# Editing a minibinder against a bacterial methyltransferase

The target is a bacterial nucleotide binding methyltransferase.

Target sequence: MHHFLKANGTFIFSIEHPVFTAEGSQDFIYDEDGNIISFPVDHYFDSGKRTVHFLGQDMTKYHRTITQYFESLRQNGFRVDQLKEPTPGEEMQDIPGMRDEFRRPMMLIFSATNIK

Starting binder: MKFKPFVAIDKDGDVAIGHIDPTEESFSEWIERAMEYAEKGKKVKIVSFEEYEKEMKKLGWNFR

Folding the sequences together gives this model.
Amino acid sequence: MHHFLKANGTFIFSIEHPVFTAEGSQDFIYDEDGNIISFPVDHYFDSGKRTVHFLGQDMTKYHRTITQYFESLRQNGFRVDQLKEPTPGEEMQDIPGMRDEFRRPMMLIFSATNIK
Amino acid sequence: MKFKPFVAIDKDGDVAIGHIDPTEESFSEWIERAMEYAEKGKKVKIVSFEEYEKEMKKLGWNFR
Repeated sequence: MHHFLKANGTFIFSIEHPVFTAEGSQDFIYDEDGNIISFPVDHYFDSGKRTVHFLGQDMTKYHRTITQYFESLRQNGFRVDQLKEPTPGEEMQDIPGMRDEFRRPMMLIFSATNIK
Repeated sequence: MKFKPFVAIDKDGDVAIGHIDPTEESFSEWIERAMEYAEKGKKVKIVSFEEYEKEMKKLGWNFR
């Protein structure tokens, strides 16, 4: 086959979650004592470029809504079958900082069928 | 967490597994390229989403 997934084949993939990418900084908001107040979600429907400051450098990332991902898959001949949002399991939750992952989703996983 | 973009398609074309780097400017163009990777013959042993979940759970992730 010409480099394509078979008809009725399964495409499984992950992205950074739109909740995680929306505001742009990808940082929690902290109080004066260093405790997490919240994770900001803002400008969600303003899809496009975001600048993330990481390790002293600016990185360009792109924010897209869940609808934009879903519709792009449909326009490319896929039916979306499942969405999953991973969280740390019990063994990971003892790692310092890992429980903070329950304060907002970081990853979104699609499972889709090639119906073209 | 940072994921590197990749797509692996099993040699029979039954399953493709991937990650999309958020720095990609065109998601639709990325999908088209991912569907052209079949010739690379990849180390895809996972043949269903249930197996994918099992492997992710072994790495310490739960699914919601």

All structures and binding effects here are computed predictions, not measurements.

## Trial 1: M1L

Predicted binding verdict for M1L in the binder: steady. Met1, at the binder's loop-like N terminus, has no lasting contact with the target. Leucine reaches target Met59, and binder Ala16 picks up target Phe11, but these hydrophobic contacts bring no clear benefit. The starting design remains the running best.

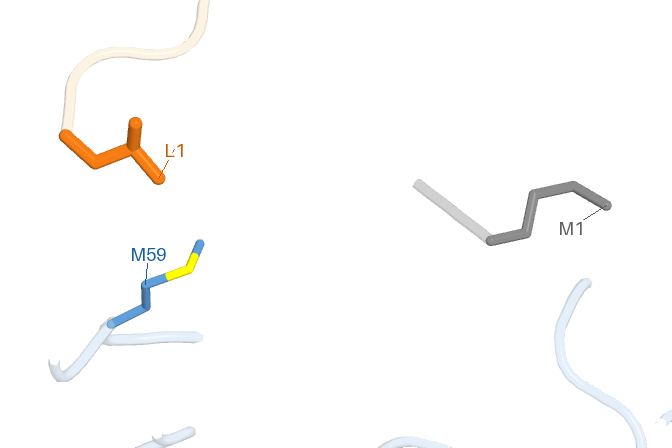
M1L near target Met59, with the old binder laid onto the new pose; in close-ups the old side chain is gray, the new one orange and target residues blue. Dashes in these pictures mark polar contacts in a single prediction; the text counts only contacts that most of the models share.

## Trial 2: A16P

In the prediction, A16P weakens binding to the target. Ala16, in the binder's first strand, pairs its backbone with target Thr10 and Ile12. The variant cannot be placed reliably on the target. Proline lacks an amide hydrogen and restricts the backbone, so it probably disrupts that pairing. Alanine stays.

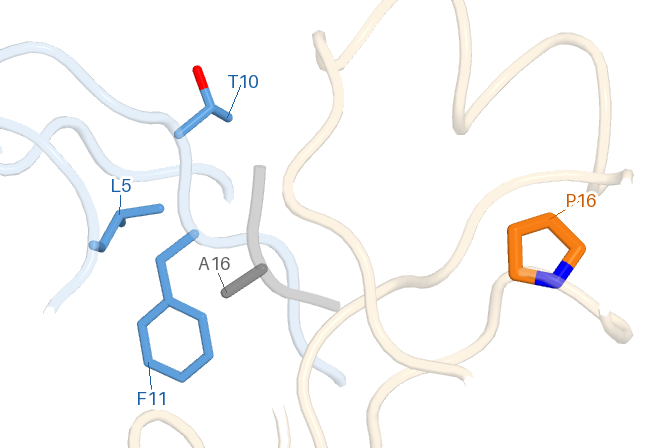
A16P laid onto the earlier design's pose, beside target Leu5, Thr10 and Phe11.

## Trial 3: K2R and E53R

The K2R/E53R variant is expected to bind less strongly. Binder loop residue Lys2 has no stable partner, while Glu53, in the second helix, forms a salt bridge with target Lys84. No dependable complex emerges after the edits. Placing arginine opposite a positive lysine is a plausible cause, though neither edit is tested alone. Both are dropped.

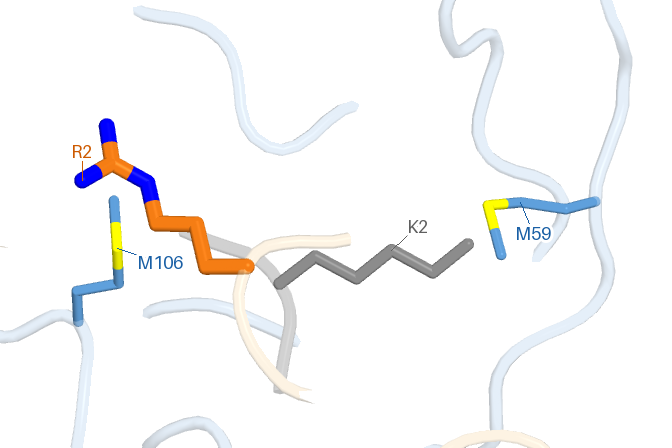
K2R with target Met59 and Met106.

## Trial 4: F49V

The computed verdict on F49V is that binding worsens. From the binder's second helix, Phe49 rests against target Ile12, Gln82, Lys84 and Ser111. With valine, the binder's placement becomes uncertain. Valine is also hydrophobic but is probably too short to cover this patch, so the running best keeps phenylalanine.

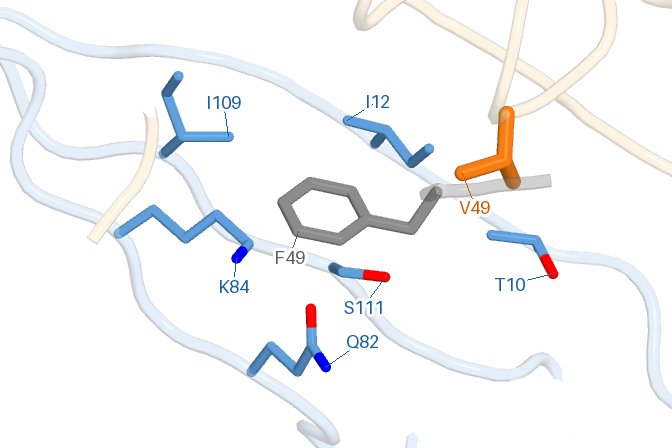
F49V among target Ile12, Gln82, Lys84 and Ser111.

## Trial 5: E24R

As modelled, E24R leaves binding to the target as it is. This binder loop position hydrogen bonds to target Arg64 through its backbone both before and after, which may explain why reversing the side chain's charge matters so little. The edit is not kept.

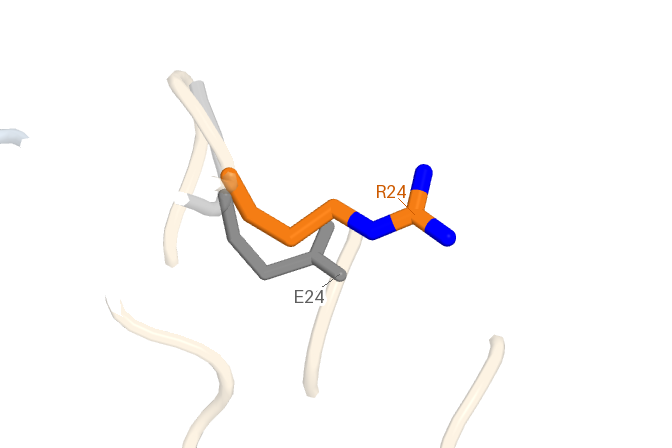
E24R, with no target residue close enough to draw.

## Trial 6: T23E

The T23E variant is predicted to bind about as strongly as the running best. Thr23, in the same binder loop, only grazes target Thr60, Lys61 and Tyr62, and glutamate just brushes Tyr62. There seems to be little to lose here, and no salt bridge forms. Threonine stays.

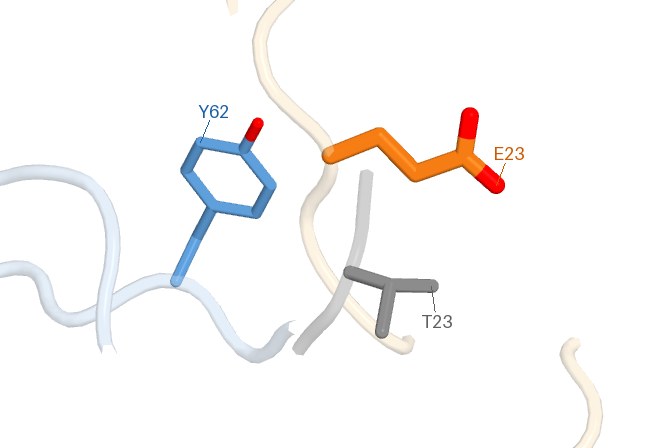
T23E beside target Tyr62, with the old binder laid onto the new pose.

## Trial 7: Y52H

Predicted binding verdict for Y52H: worsened. Tyr52, in the binder's second helix, lies against target Ile12 and Ile109. The histidine variant yields no trustworthy bound arrangement. A smaller, more polar ring is likely a poor match for these greasy side chains, and the edit is discarded.

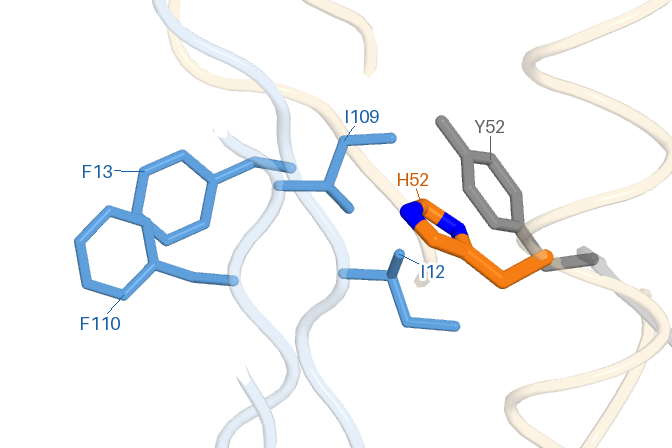
Y52H laid onto the earlier design's pose, near target Ile12, Phe13, Ile109 and Phe110.

## Trial 8: E25S and A38L

Together, E25S and A38L weaken predicted binding. Binder loop residue Glu25 leans on target Tyr62 and makes a backbone hydrogen bond to target Arg64. Ala38, in the binder's first helix, lightly meets target Phe4. The variant's position is unresolved. Serine may give up packing, or leucine may crowd its neighbours, but the effects cannot be separated. Neither edit is kept.

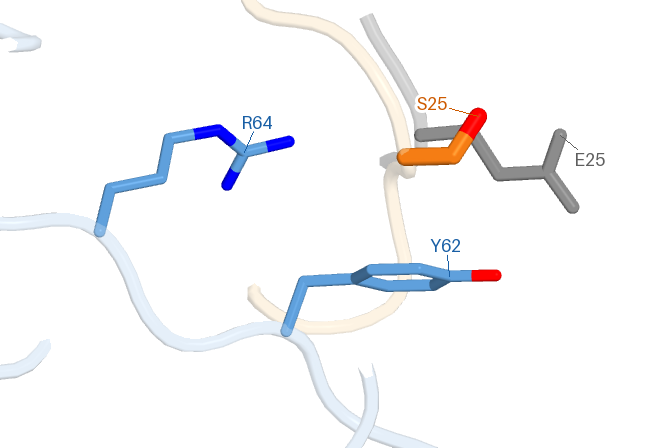
E25S with target Tyr62 and Arg64.

## Trial 9: D14K

The D14K variant is expected to bind more strongly, and it becomes the running best. Asp14, in the loop before the binder's first strand, forms a salt bridge with target Lys6 and a backbone hydrogen bond with target Thr10. Lysine keeps only the backbone bond.

Farther away, binder Glu24 gains a salt bridge with target Lys49 and replaces binder Glu25 against target Tyr62, while binder Thr23 takes over its bond to target Arg64. These contacts do not clearly explain the gain, but they show that a salt bridge can be dispensable.

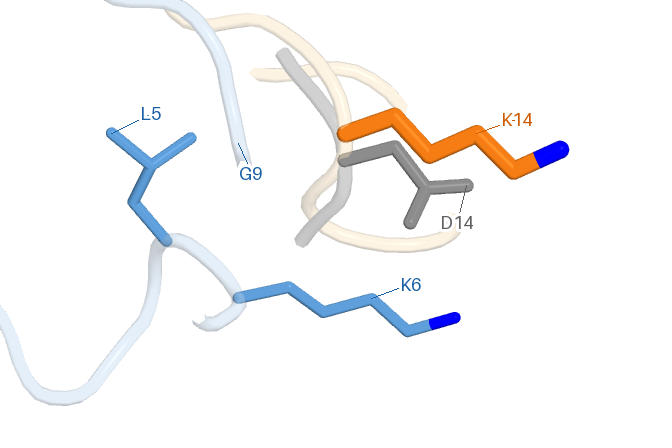
D14K near target Leu5, Lys6 and Gly9.

## Trial 10: G18A, S26D and F63L

Computed binding verdict for G18A, S26D and F63L: improved. In the binder's first strand, Ala18 retains glycine's backbone bonds to target Ile12 and Ser14 and adds a methyl group against target Phe11. Binder loop position 26 still only skims target Arg64. In the second strand, Leu63 covers target Lys84, Pro86 and Ile109, as phenylalanine does.

The loop contacts that shift in trial 9 also revert. Filling a small hydrophobic gap with alanine is an appealing explanation, but no edit is isolated. All three carry forward.

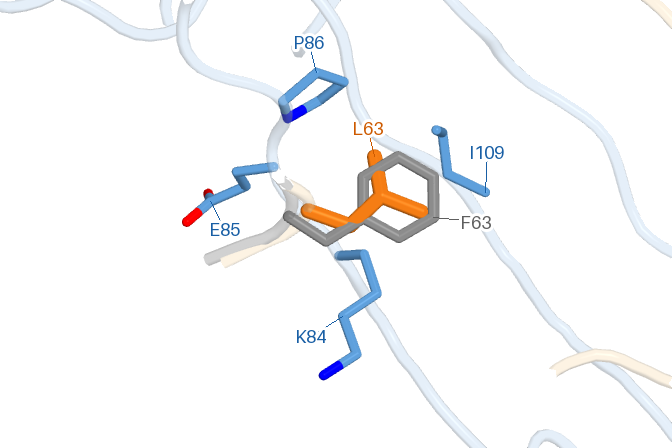
F63L against target Lys84, Glu85, Pro86 and Ile109.

## Trial 11: D12N and N62D

In the model, D12N and N62D strengthen binding to the target. Binder loop residue Asp12 scarcely reaches target Lys6 in the running best, whereas Asn12 makes a backbone hydrogen bond to it. Position 62, in the binder's second strand, keeps its backbone pairing with target Thr87.

Elsewhere, binder Lys2 gains a salt bridge with target Glu16, and binder Phe3 settles on target Ser14 and Ile109, while binder Ile20 loses contacts. The benefit may come from this wider rearrangement and cannot be assigned to either edit. Both join the running best.

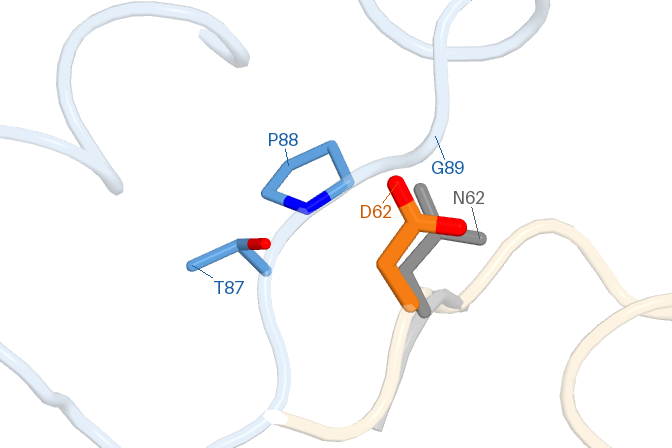
N62D beside target Thr87, Pro88 and Gly89.

## Trial 12: F3Y

The F3Y variant is predicted to bind less strongly. Phe3, in the binder's opening loop, nestles against target Ser14, Pro86, Met107 and Ile109, but tyrosine holds no consistent contact. Its added hydroxyl is probably hard to accommodate in this largely nonpolar site. Phenylalanine stays.

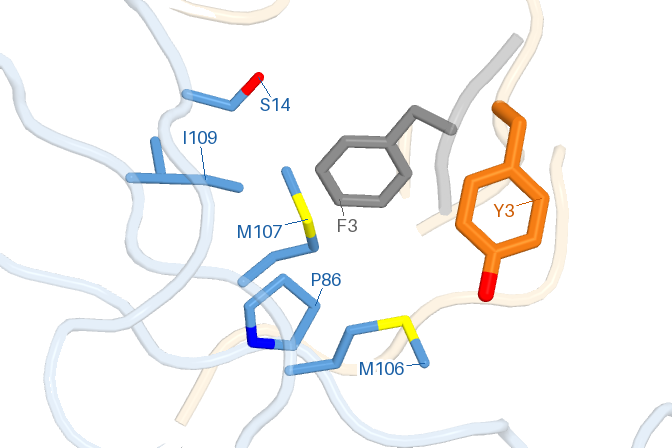
F3Y with target Ser14, Pro86, Met107 and Ile109.

## Trial 13: A8G and W30D

The predicted verdict on A8G with W30D is that binding improves. Binder loop position 8 has no regular target contact either way. Trp30, in the binder's first helix, sits against target Phe11 and Phe13, while aspartate merely grazes target Arg64.

The binder's first strand gains contacts: Ile17 with target Ile12, His19 with the backbone of target Ser14, and Ile20 with target Phe13. Binder Lys2 loses its salt bridge but also escapes the like charge of target Lys61. Removing the bulky ring may let the strand settle, though glycine's flexibility could also contribute. Both edits are kept.

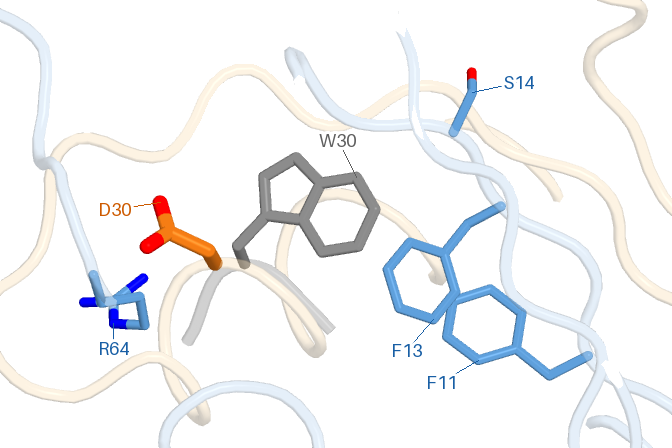
W30D near target Phe11, Phe13, Ser14 and Arg64.

## Trial 14: K14D and S28L

As computed, K14D and S28L leave binding about where it is. Binder Asp14 restores the salt bridge to target Lys6. In the first helix, Leu28 trades serine's hydrogen bond with target Asn76 for packing, and binder Ile31 loses its hold on that residue. Given trial 9, the edits might offset each other, but that is untested. Neither is adopted.

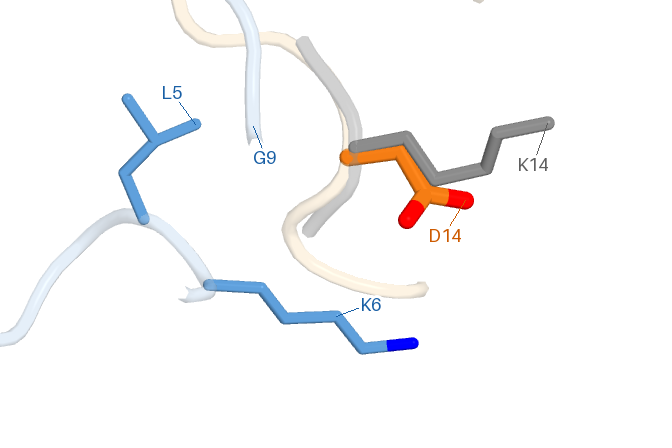
K14D near target Leu5, Lys6 and Gly9.

## Trial 15: A16V, I20T and W61Q

The A16V/I20T/W61Q variant is expected to bind less strongly. Both edits in the binder's first strand preserve backbone pairing, with Val16 adding contact with target Phe11 and Thr20 a hydrogen bond to target Ser14. In the second strand, Trp61 spreads across target Pro86, Thr87, Pro88 and Met92, a surface glutamine hardly engages. Aromatic rings stack well on prolines, so that loss is a reasonable suspect, though it is not isolated. All three edits are dropped.

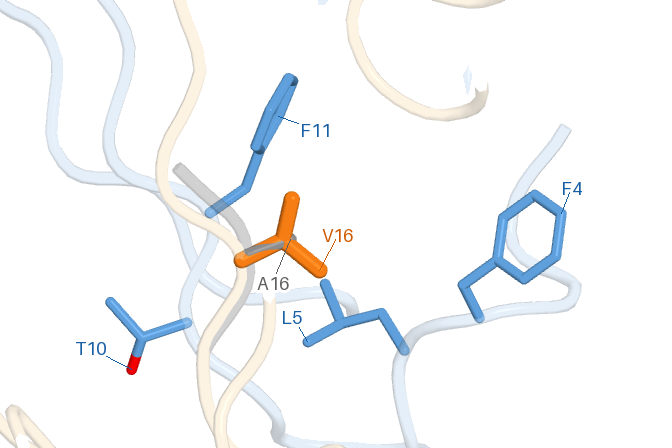
A16V among target Phe4, Leu5, Thr10 and Phe11.

## Trial 16: E39V

Modelled binding verdict for E39V: steady. Glu39, in the binder's first helix, touches target His3 and hydrogen bonds to its backbone. Valine meets target Phe4 instead, and binder Asp21 gains a salt bridge with target Lys61. The exchange appears roughly even, and the running best is unchanged.

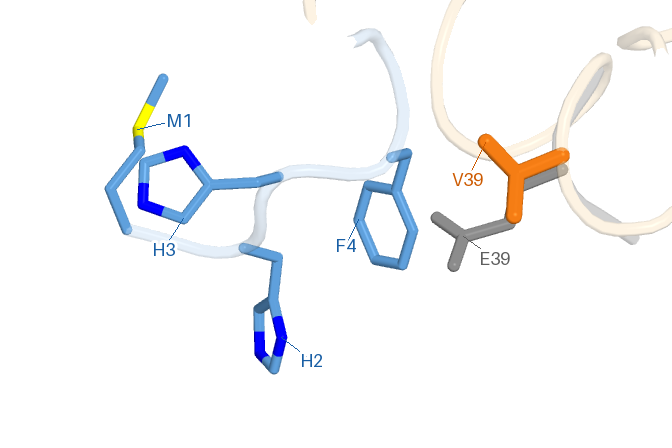
E39V beside target Met1, His2, His3 and Phe4.

## Trial 17: N12W, I31T and F49H

Combined, N12W, I31T and F49H greatly weaken predicted binding. Binder position 12 retains its backbone bond to target Lys6, and position 31, in the first helix, moves from target Asn76 to target Met1 and Phe11. Binder His49 hydrogen bonds to target Gln82 and Ser111 but loses phenylalanine's contact with target Ile12 and Lys84.

Binder Ile17 and Ala18 also lose packing. New polar bonds may fail to repay the lost hydrophobic cover, although any of the edits could contribute. None is kept.

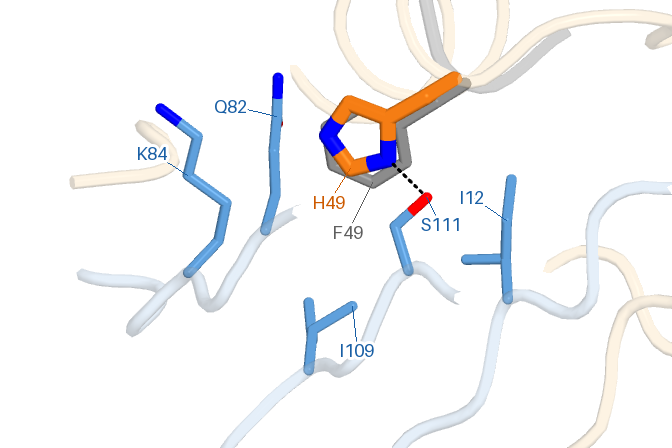
F49H with target Ile12, Gln82, Lys84, Ile109 and Ser111.

## Trial 18: N12F and F49Y

The N12F/F49Y variant is predicted to bind about as strongly as the running best. Binder Phe12 keeps the backbone bond to target Lys6, and Tyr49 preserves phenylalanine's contacts with target Ile12, Gln82, Lys84 and Ser111. Alongside valine and histidine, this suggests that position 49 suits a six-membered aromatic ring. The edits are not carried forward.

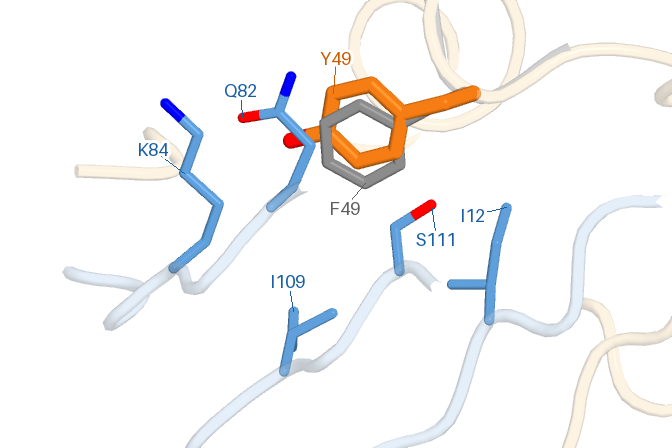
F49Y with target Ile12, Gln82, Lys84, Ile109 and Ser111.

## The overall best design

The best design comes from trial 13 and carries A8G, D12N, D14K, G18A, S26D, W30D, N62D and F63L. Its predicted binding is far better than the starting design's, and its interface is modelled with confidence.

Final binder: MKFKPFVGIDKNGKVAIAHIDPTEEDFSEDIERAMEYAEKGKKVKIVSFEEYEKEMKKLGWDLR

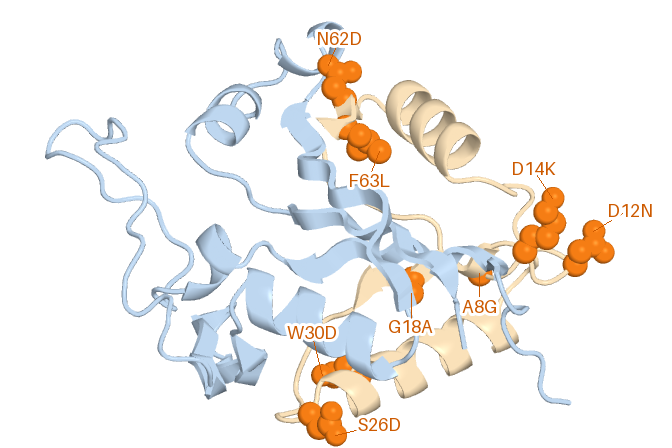
The final complex, with the target pale blue, the binder pale orange and side chains that differ from the start as orange spheres.

## What this target wants from a binder

The predictions favor backbone pairing along both binder strands. Ala16, Ala18 and Ile20 follow target Thr10 to Ser14, while binder residues 60 to 64 follow target Glu85 to Gly89. Alanine suits positions 16 and 18, and proline at 16 is best avoided.

Around those strands, the predictions favor well-fitted hydrophobic side chains on the binder: phenylalanine at 3, phenylalanine or tyrosine at 49, tyrosine at 52, leucine or phenylalanine at 63, and probably tryptophan at 61. Tyrosine at 3, valine at 49 and histidine at 52 each weaken predicted binding. Bulk is not always needed, since the best design does without Trp30.

Charge depends on location. Binder position 24 tolerates reversal, and lysine is favored at 14 when tested alone, despite costing a salt bridge. Binder Glu25 and Glu53, the latter opposite target Lys84 in the starting design, are safer left in place, though that evidence comes only from combined edits.